The target is the flagellar export protein FliJ from an unclassified Halobacillus.

Target sequence: MTSLDTFYKIKDFQEMKKKEKQKVYQEHIEHFETVATKMYELLKRKEIADARFDKDINKKSLKVEAFINHQRFVEQLELQIEELQSVVHKARSDMESAHEKLSSAHIEVKKYESLIERRLRYHDAHVKAEENKSMDELSNRQFLNYKNR

Starting minibinder: DRRRRRARRGSRTSRLASFPSGFESFAEEMQERDSEGGDDDDPPFDFRPLWDALFDALDEAWQAQKRS

The predicted pose of the binder on its target:
């Protein structure tokens, strides 16, 4: 049967592992925020360029060079967005994996917390039973039913 | 239908217009959870709903731009 000291040592080890998983999870969240923000900025830049281009077409002030320059600019943005999209997809997958690992580590910590709580309740019940027994022996037999429940 | 109303109001700008608000919420949730101490009895905070919302907004905006 595993001792109470052994349960506390295992719980401390599991808490260390949970802390490591929490740090990794936080790092992946920050990475996702970074790459998602960059993709948002590129999409916004493209949106602004397209809106400006549409305005110029409606005013019929657009030269052939401006049309070609717009297409080239947008094509370069699209290449960057496509490249970044795969990075964002991986970052999402990494966050999901890190969350699962952290959740598993949390469950392990809670498992040993429950074992410790159960062991402490048994010890408390045992100590209380021994105290009642000792009090009955000291309190004289004439008190035998006084603590009768 | 909320989806149809969004598409009708401006499919390209509606996704990007709401995106900074989603980031603000995400940053606040991260900062709040760190402040509360993430190693207590509570289960780890699940950022997946926020991740999914931001990811879907980015992906939808990109797919809409490609179709035009």
């Amino acid at each position: 049967m595993t001792s109470l000291d052994t349960f506390y040592k295992i719980k401390d080890f599991q808490e260390m592992k949970k802390k490591e998983k929490q740090k990794v999870y936080q790092e992946h969240i920050e990475h996702f925020e970074t790459v998602a923000t960059k993709m948002y900025e590129l999409l916004k830049r493209k949106e602004i360029a397209d809106a400006r281009f549409d305005k110029d077409i409606n005013k019929k002030s657009l030269k052939v060079e401006a049309f070609i320059n717009h297409q080239r600019f947008v094509e370069q943005l699209e290449l960057q967005i496509e490249e970044l999209q795969s990075v964002v997809h991986k970052a999402r997958s990494d966050m999901e994996s890190a969350h699962e690992k952290l959740s598993s580590a949390h469950i392990e910590v809670k498992k040993y917390e429950s074992l410790i709580e159960r062991r402490l309740r048994y010890h408390d019940a045992h100590v209380k039973a021994e105290e009642n027994k000792s009090m009955d022996e000291l309190s004289n037999r004439q008190f035998l039913n006084y603590k009768n429940r | 239908d909320r989806r149809r109303r969004r598409a009708r109001r401006g499919s390209r700008t509606s996704r990007l217009a709401s995106f900074p608000s989603g980031f603000e919420s995400f940053a606040e949730e991260m900062q709040e959870r760190d402040s509360e101490g993430g190693d207590d009895d509570d289960p780890p905070f699940d950022f997946r709903p926020l991740w999914d919302a931001l990811f879907d907004a980015l992906d939808e905006a990109w797919q809409a731009q490609k179709r035009s």

All structures and outcomes here are computed predictions, not experimental measurements.

## Round 1

Does swapping binder Phe47 to Leu and Leu58 to Gln gain or lose affinity? It loses predicted affinity, so the starting design stays. Phe47 lies against target Tyr25 and Ile29, and Leu58 against target Ala36, Met39 and Tyr40. The variant's placement is uncertain, but a smaller side chain at one hydrophobic patch and a polar amide at the other could both cost packing.

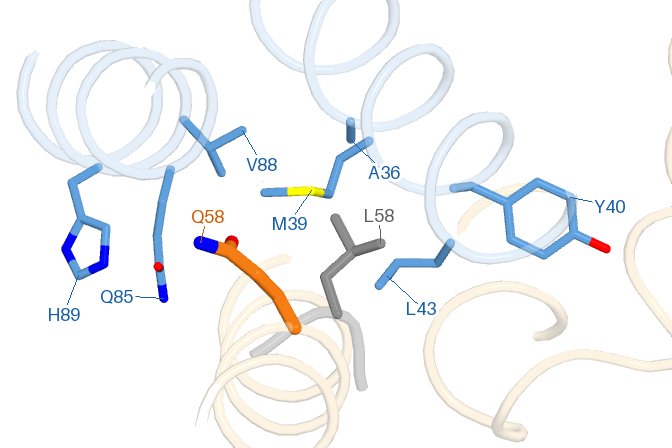
Leu58 to Gln near target Ala36, Met39 and Tyr40, with the old side chain gray, the new one orange and target residues blue. Dashes in these pictures mark polar contacts in a single prediction; the text follows the consensus of the predictions, so the two can differ.

## Round 2

Would Met30 to Val with Pro44 to His leave binding unaffected? No, predicted binding drops, and neither is kept. Met30 touches target Ile29, while the loop residue Pro44 rests on target Leu102 and His106. No reliable pose emerges, though valine may be too short, or histidine too polar beside leucine.

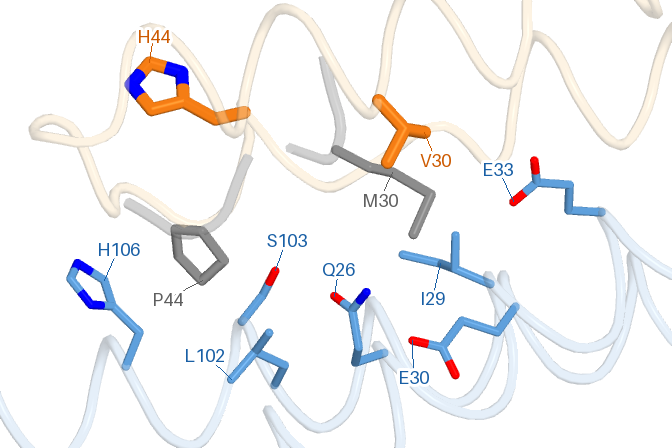
Pro44 to His and Met30 to Val, overlaid on the earlier pose, near target Ile29, Leu102 and His106.

## Round 3

What do Asp46 to Thr and Trp62 to Leu do to binding? They weaken it in the model and are discarded. Asp46 meets target His99. Trp62 spans target Met39, Leu43, Glu78, Ile81 and Glu82, and hydrogen-bonds to target Gln85. The new arrangement is unresolved, but leucine has neither the indole's breadth nor its hydrogen-bond donor.

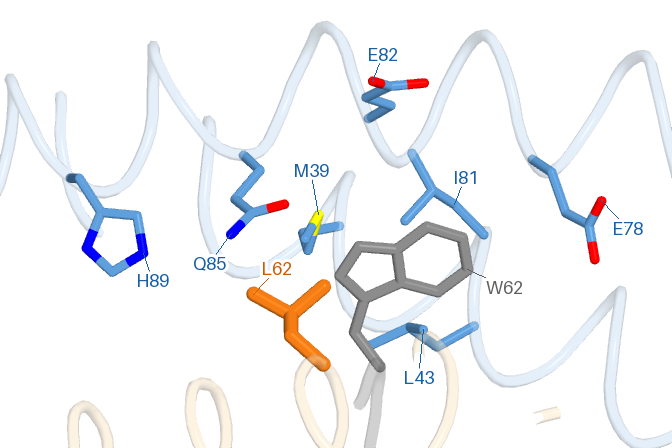
Trp62 to Leu near target Met39, Leu43, Ile81 and Gln85.

## Round 4

Pro43 to Val with Pro44 to Ile: keep, cut or indifferent? Indifferent; predicted binding is flat, so the design stays as it is. Position 43 loses only a glancing touch on target His106, and Ile44 covers target Leu102 and His106 as proline does, suggesting another nonpolar residue can serve. Binder Asp42 takes over Asp41's salt bridge to target Lys110, along with its unfavorable closeness to target Glu113.

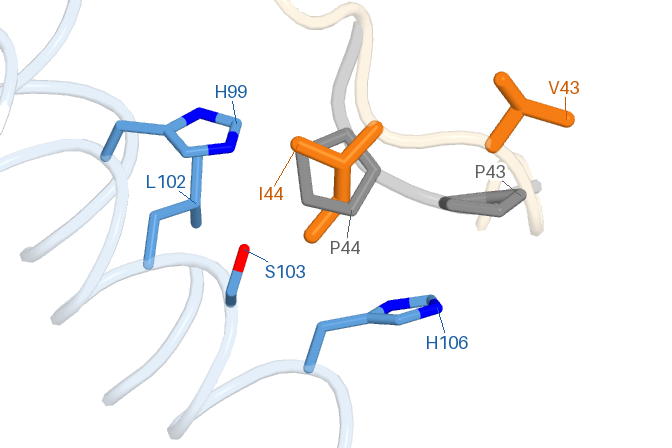
Pro44 to Ile and Pro43 to Val near target Leu102 and His106.

## Round 5

Would Asp39 to Asn and Leu58 to Ile help or hurt? The prediction is that they hurt, and both are set aside. Binder Asp39 has no lasting contact, which casts suspicion on position 58. Isoleucine branches nearer the backbone and may fit poorly against target Ala36, Met39 and Tyr40, though there is no dependable pose to check.

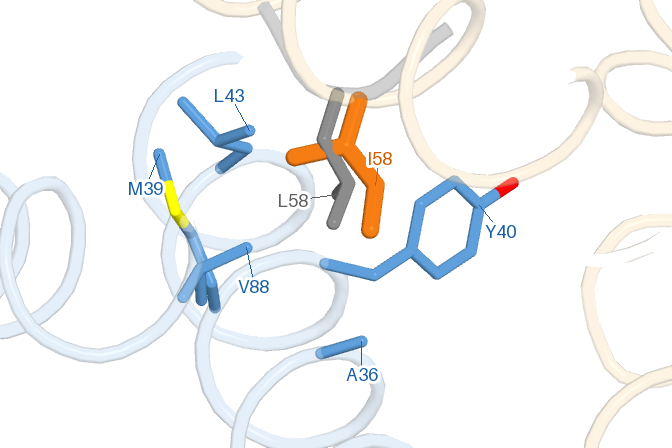
Leu58 to Ile near target Ala36, Met39 and Tyr40.

## Round 6

Would Asp42 to Ile and Gln65 to Met be expected to raise or lower binding? Neither, most likely, and they are not adopted. Position 42 only brushes target His106 either way. Met65 gives up glutamine's hydrogen bond to the backbone of target Leu43 but still lies against target Leu43 and Lys46, while binder Met30 picks up target Gln26. That hydrogen bond appears dispensable here.

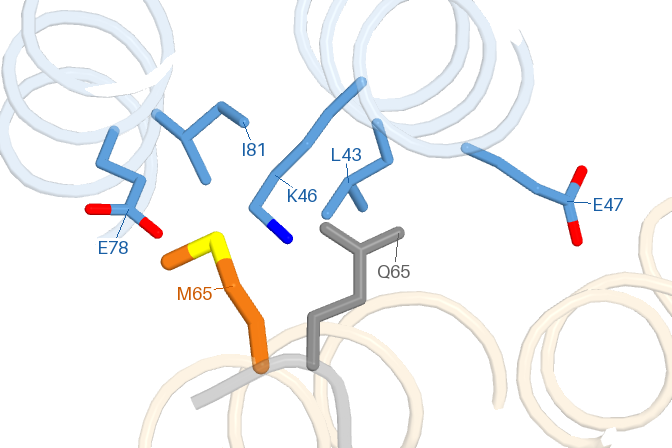
Gln65 to Met near target Leu43 and Lys46.

## Round 7

Is affinity gained or lost with Leu16 to Asn and Trp62 to Leu? It is predicted to fall, so neither stays. Leu16 offers a hydrophobic surface to target Tyr40 that asparagine would mimic poorly, and leucine again replaces the broad ring beside target Leu43 and Ile81. The pose is uncertain, but a second decline with Leu62 suggests that tryptophan matters.

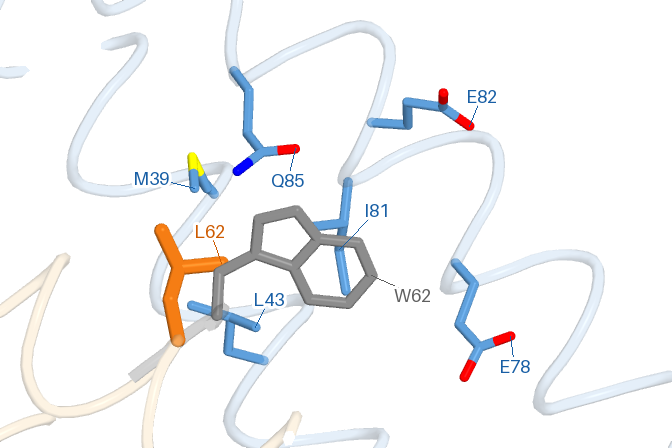
Trp62 to Leu near target Leu43, Glu78, Ile81 and Glu82.

## Round 8

Is binding untouched by Leu16 to Phe and Asp41 to Ser? No, modelled binding declines, and the pair is dropped. Phenylalanine may be too bulky for leucine's place on target Tyr40, and serine cannot make Asp41's salt bridge to target Lys110. The variant has no trustworthy placement, and either swap could be responsible.

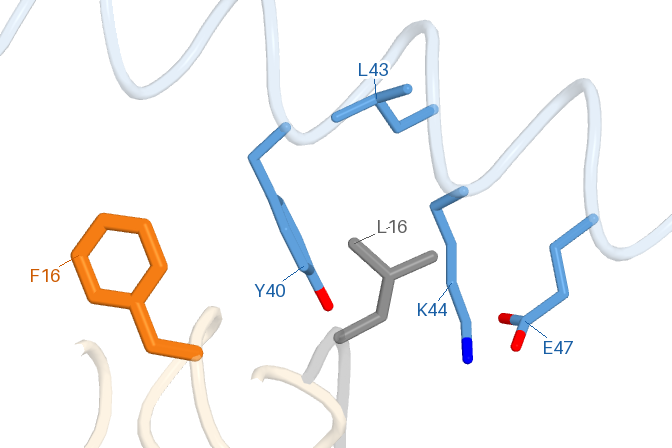
Leu16 to Phe, overlaid on the earlier pose, near target Tyr40, Leu43 and Lys44.

## Round 9

What is the effect of Asp46 to Asn with Phe55 to Arg? Predicted binding weakens, and neither is retained. Asn46 removes a negative charge beside target His99. Phe55 sits on target Val88, His89 and Arg92, where arginine would bring positive charge next to both a hydrophobic residue and another arginine. Repulsion is plausible, although the pose is unresolved.

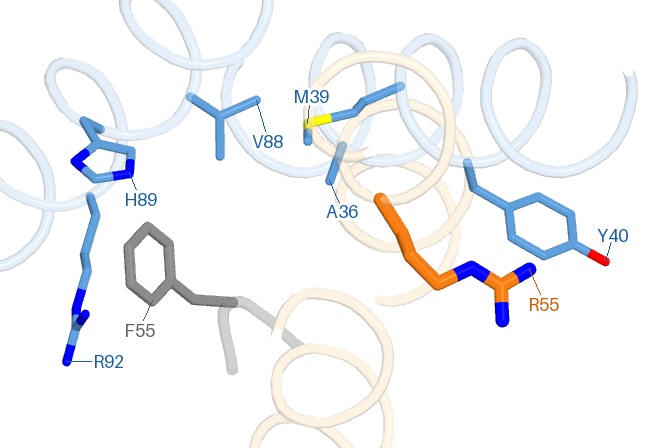
Phe55 to Arg, overlaid on the earlier pose, near target Val88, His89 and Arg92.

## Round 10

What is the call on Arg48 to Gln with Leu58 to Val? Cut; predicted binding worsens. Arg48 lies against target Glu96, and glutamine lacks its complementary charge. Valine may fall short of the surface formed by target Ala36, Met39 and Tyr40. Both ideas are tentative, since the variant cannot be placed reliably.

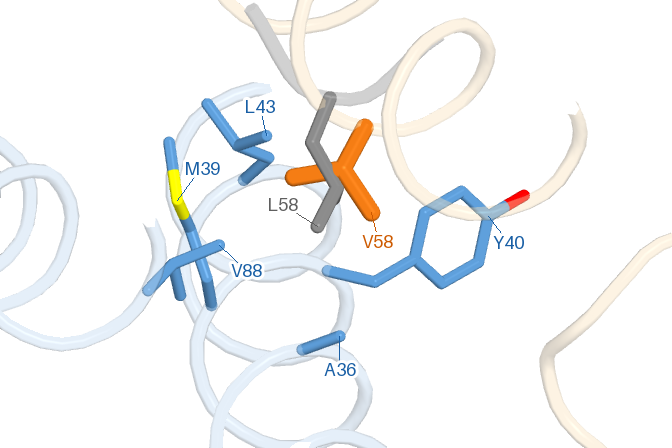
Leu58 to Val near target Ala36, Met39 and Tyr40.

## Round 11

Do Leu58 to Met and Gln65 to Lys help the interaction? They hurt it in the model and are left behind, again with no firm pose. Lys65 would put a positive charge beside target Lys46. Methionine keeps position 58 hydrophobic, but declines with Gln, Ile, Val and Met hint that leucine's particular shape suits the patch at target Met39, although each comes with a second swap.

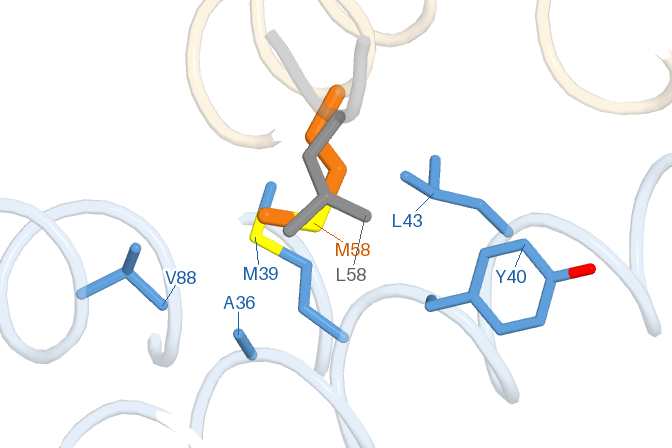
Leu58 to Met near target Ala36, Met39 and Tyr40.

## Round 12

Should Thr13 to Ser and Asp46 to Ser raise or lower binding? Lower it, by prediction, so the best design so far stands. Thr13 has no persistent contact, whereas Asp46 adjoins target His99 just before the binder's third helix. The pose is unclear, but Thr, Asn and Ser at 46 all accompany declines, so the carboxylate may favor the histidine or steady the helix's start.

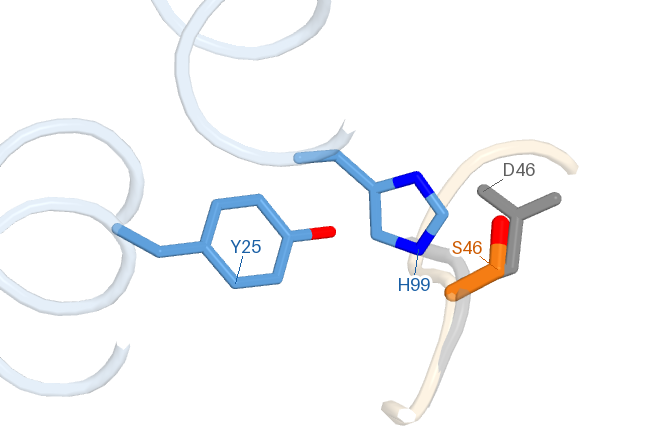
Asp46 to Ser near target Tyr25 and His99.

## Round 13

Does a variant with Leu16 to Ser and Ala27 to Ser gain affinity? It loses predicted affinity and is not kept. Ala27 merely grazes target Glu33, so Leu16's packing on target Tyr40 is the likelier loss, though no convincing pose confirms it. Small, polar and aromatic replacements for Leu16 have all come with declines.

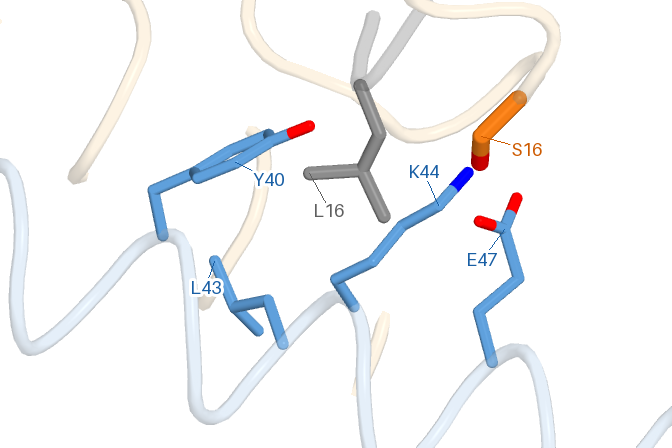
Leu16 to Ser, overlaid on the earlier pose, near target Tyr40, Leu43 and Lys44.

## Round 14

Would Phe26 to Val with Gly38 to Thr leave binding as it is? Yes, predicted binding is essentially unaffected, and the pair is not taken up. Phe26 covers target Ile29 and Glu33, while Gly38 makes no regular contact. The contacts do not explain why losing the ring is tolerated, and the uncertain pose makes this weak evidence.

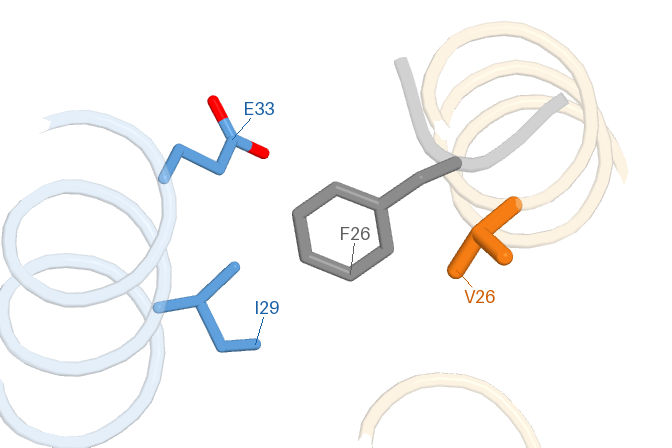
Phe26 to Val near target Ile29 and Glu33.

## Round 15

What do Asp34 to Phe and Phe55 to Leu do to binding? They greatly strengthen predicted binding, and the variant becomes the best design so far. Asp34 hardly reaches target Gln26, but Phe34, on the second helix, spreads over target Gln22, Tyr25, Gln26 and Ile29. An aromatic ring plausibly buries this partly hydrophobic surface far better than a short carboxylate.

Leu55 keeps the contacts with target Val88, His89 and Arg92, so that site apparently needs no ring. Elsewhere, binder Phe26 reaches target Phe32, Asp59 hydrogen-bonds to target His89, and Trp62 trades target Met39 for Lys46. The new patch is an appealing explanation, but neither swap is tested alone.

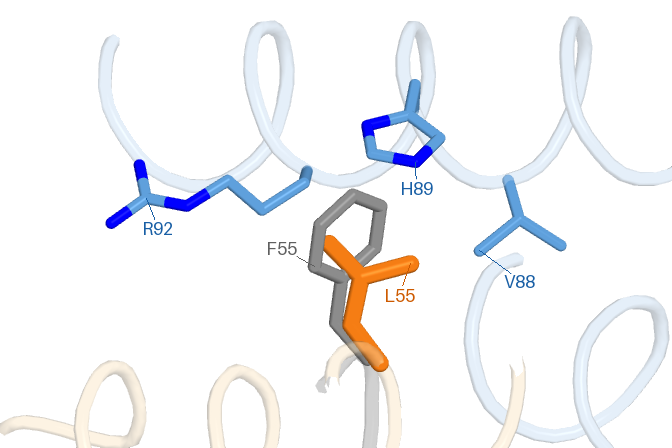
Phe55 to Leu near target Val88, His89 and Arg92.

## Round 16

Ala27 to Ser with Trp51 to Gly: keep or cut? Keep; predicted binding improves, giving a new best design so far. Ser27 skims target Glu33 just as alanine does. Trp51 presses on target Tyr25, Phe32, Arg92, Met95 and Glu96, whereas Gly51 scarcely meets target Phe32 and Met95.

Losing so much packing would normally be costly. However, binder Phe47 now reaches target Met95 and Pro44 gains a backbone hydrogen bond to target His99, although Arg48 nears the like-charged target Arg92. Removing the indole may let its neighbors settle closer, but the two swaps' effects cannot be separated.

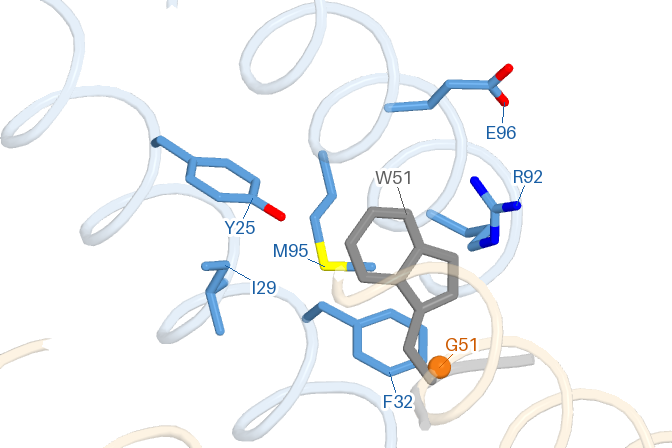
Trp51 to Gly near target Tyr25, Phe32, Arg92, Met95 and Glu96.

## Round 17

Would Thr13 to Leu and Pro20 to Ile help or hurt? Neither, really; predicted binding holds, and they are not carried forward. Leu13 gains target Tyr40 and Glu47, Ile20 adds target Thr37 to its Tyr40 contact, and binder Arg9 forms a salt bridge with target Glu47. Meanwhile, Leu16 loses target Leu43 and Lys44, and Phe19 loses target Ala36, so gains and losses may cancel.

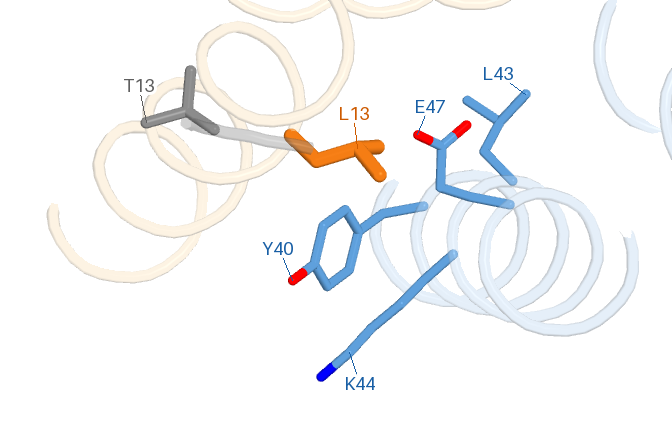
Thr13 to Leu, with the old binder overlaid on the new pose, near target Tyr40 and Glu47.

## What does this target want from a binder?

The best design overall is that of round 16, carrying Ala27 to Ser, Asp34 to Phe, Trp51 to Gly and Phe55 to Leu. Its interface is modelled with confidence, and its predicted binding is far stronger than the starting design's.

Final sequence: DRRRRRARRGSRTSRLASFPSGFESFSEEMQERFSEGGDDDDPPFDFRPLGDALLDALDEAWQAQKRS

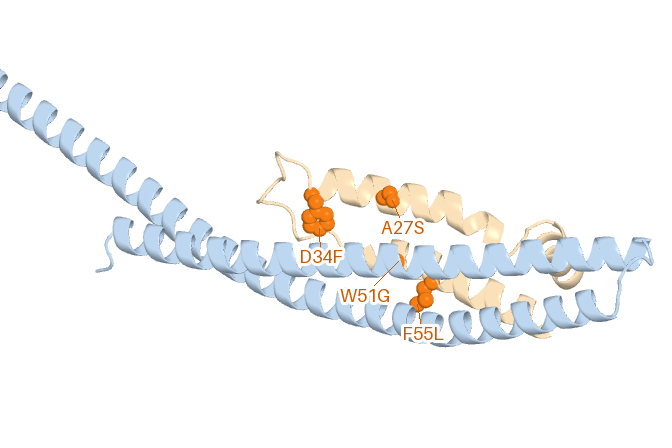
The final complex, with the target pale blue, the binder pale orange and side chains that differ from the start as orange spheres.

The predictions favor hydrophobic packing from the binder's second and third helices. Aromatic Phe34 and Phe47 cover target Tyr25 and Ile29, while Leu16, Phe19 and Leu58 gather around target Tyr40. Leucine suits position 55 against target Val88, and a broad tryptophan suits 62 against target Leu43 and Ile81. Position 51 can be tiny.

In the loop, they favor a nonpolar residue at 44, aspartate at 46 and an acidic side chain near target Lys110. On the third helix, Arg48 and Asp52 form salt bridges with target Glu96 and Arg92 respectively, and Asp59 hydrogen-bonds to target Gln85 and His89.

They disfavor replacing Leu16, Asp46 or Leu58, shrinking Trp62, and placing positive charge at 55 or 65. Because every round pairs two swaps and the weaker variants lack reliable poses, these preferences remain inferences.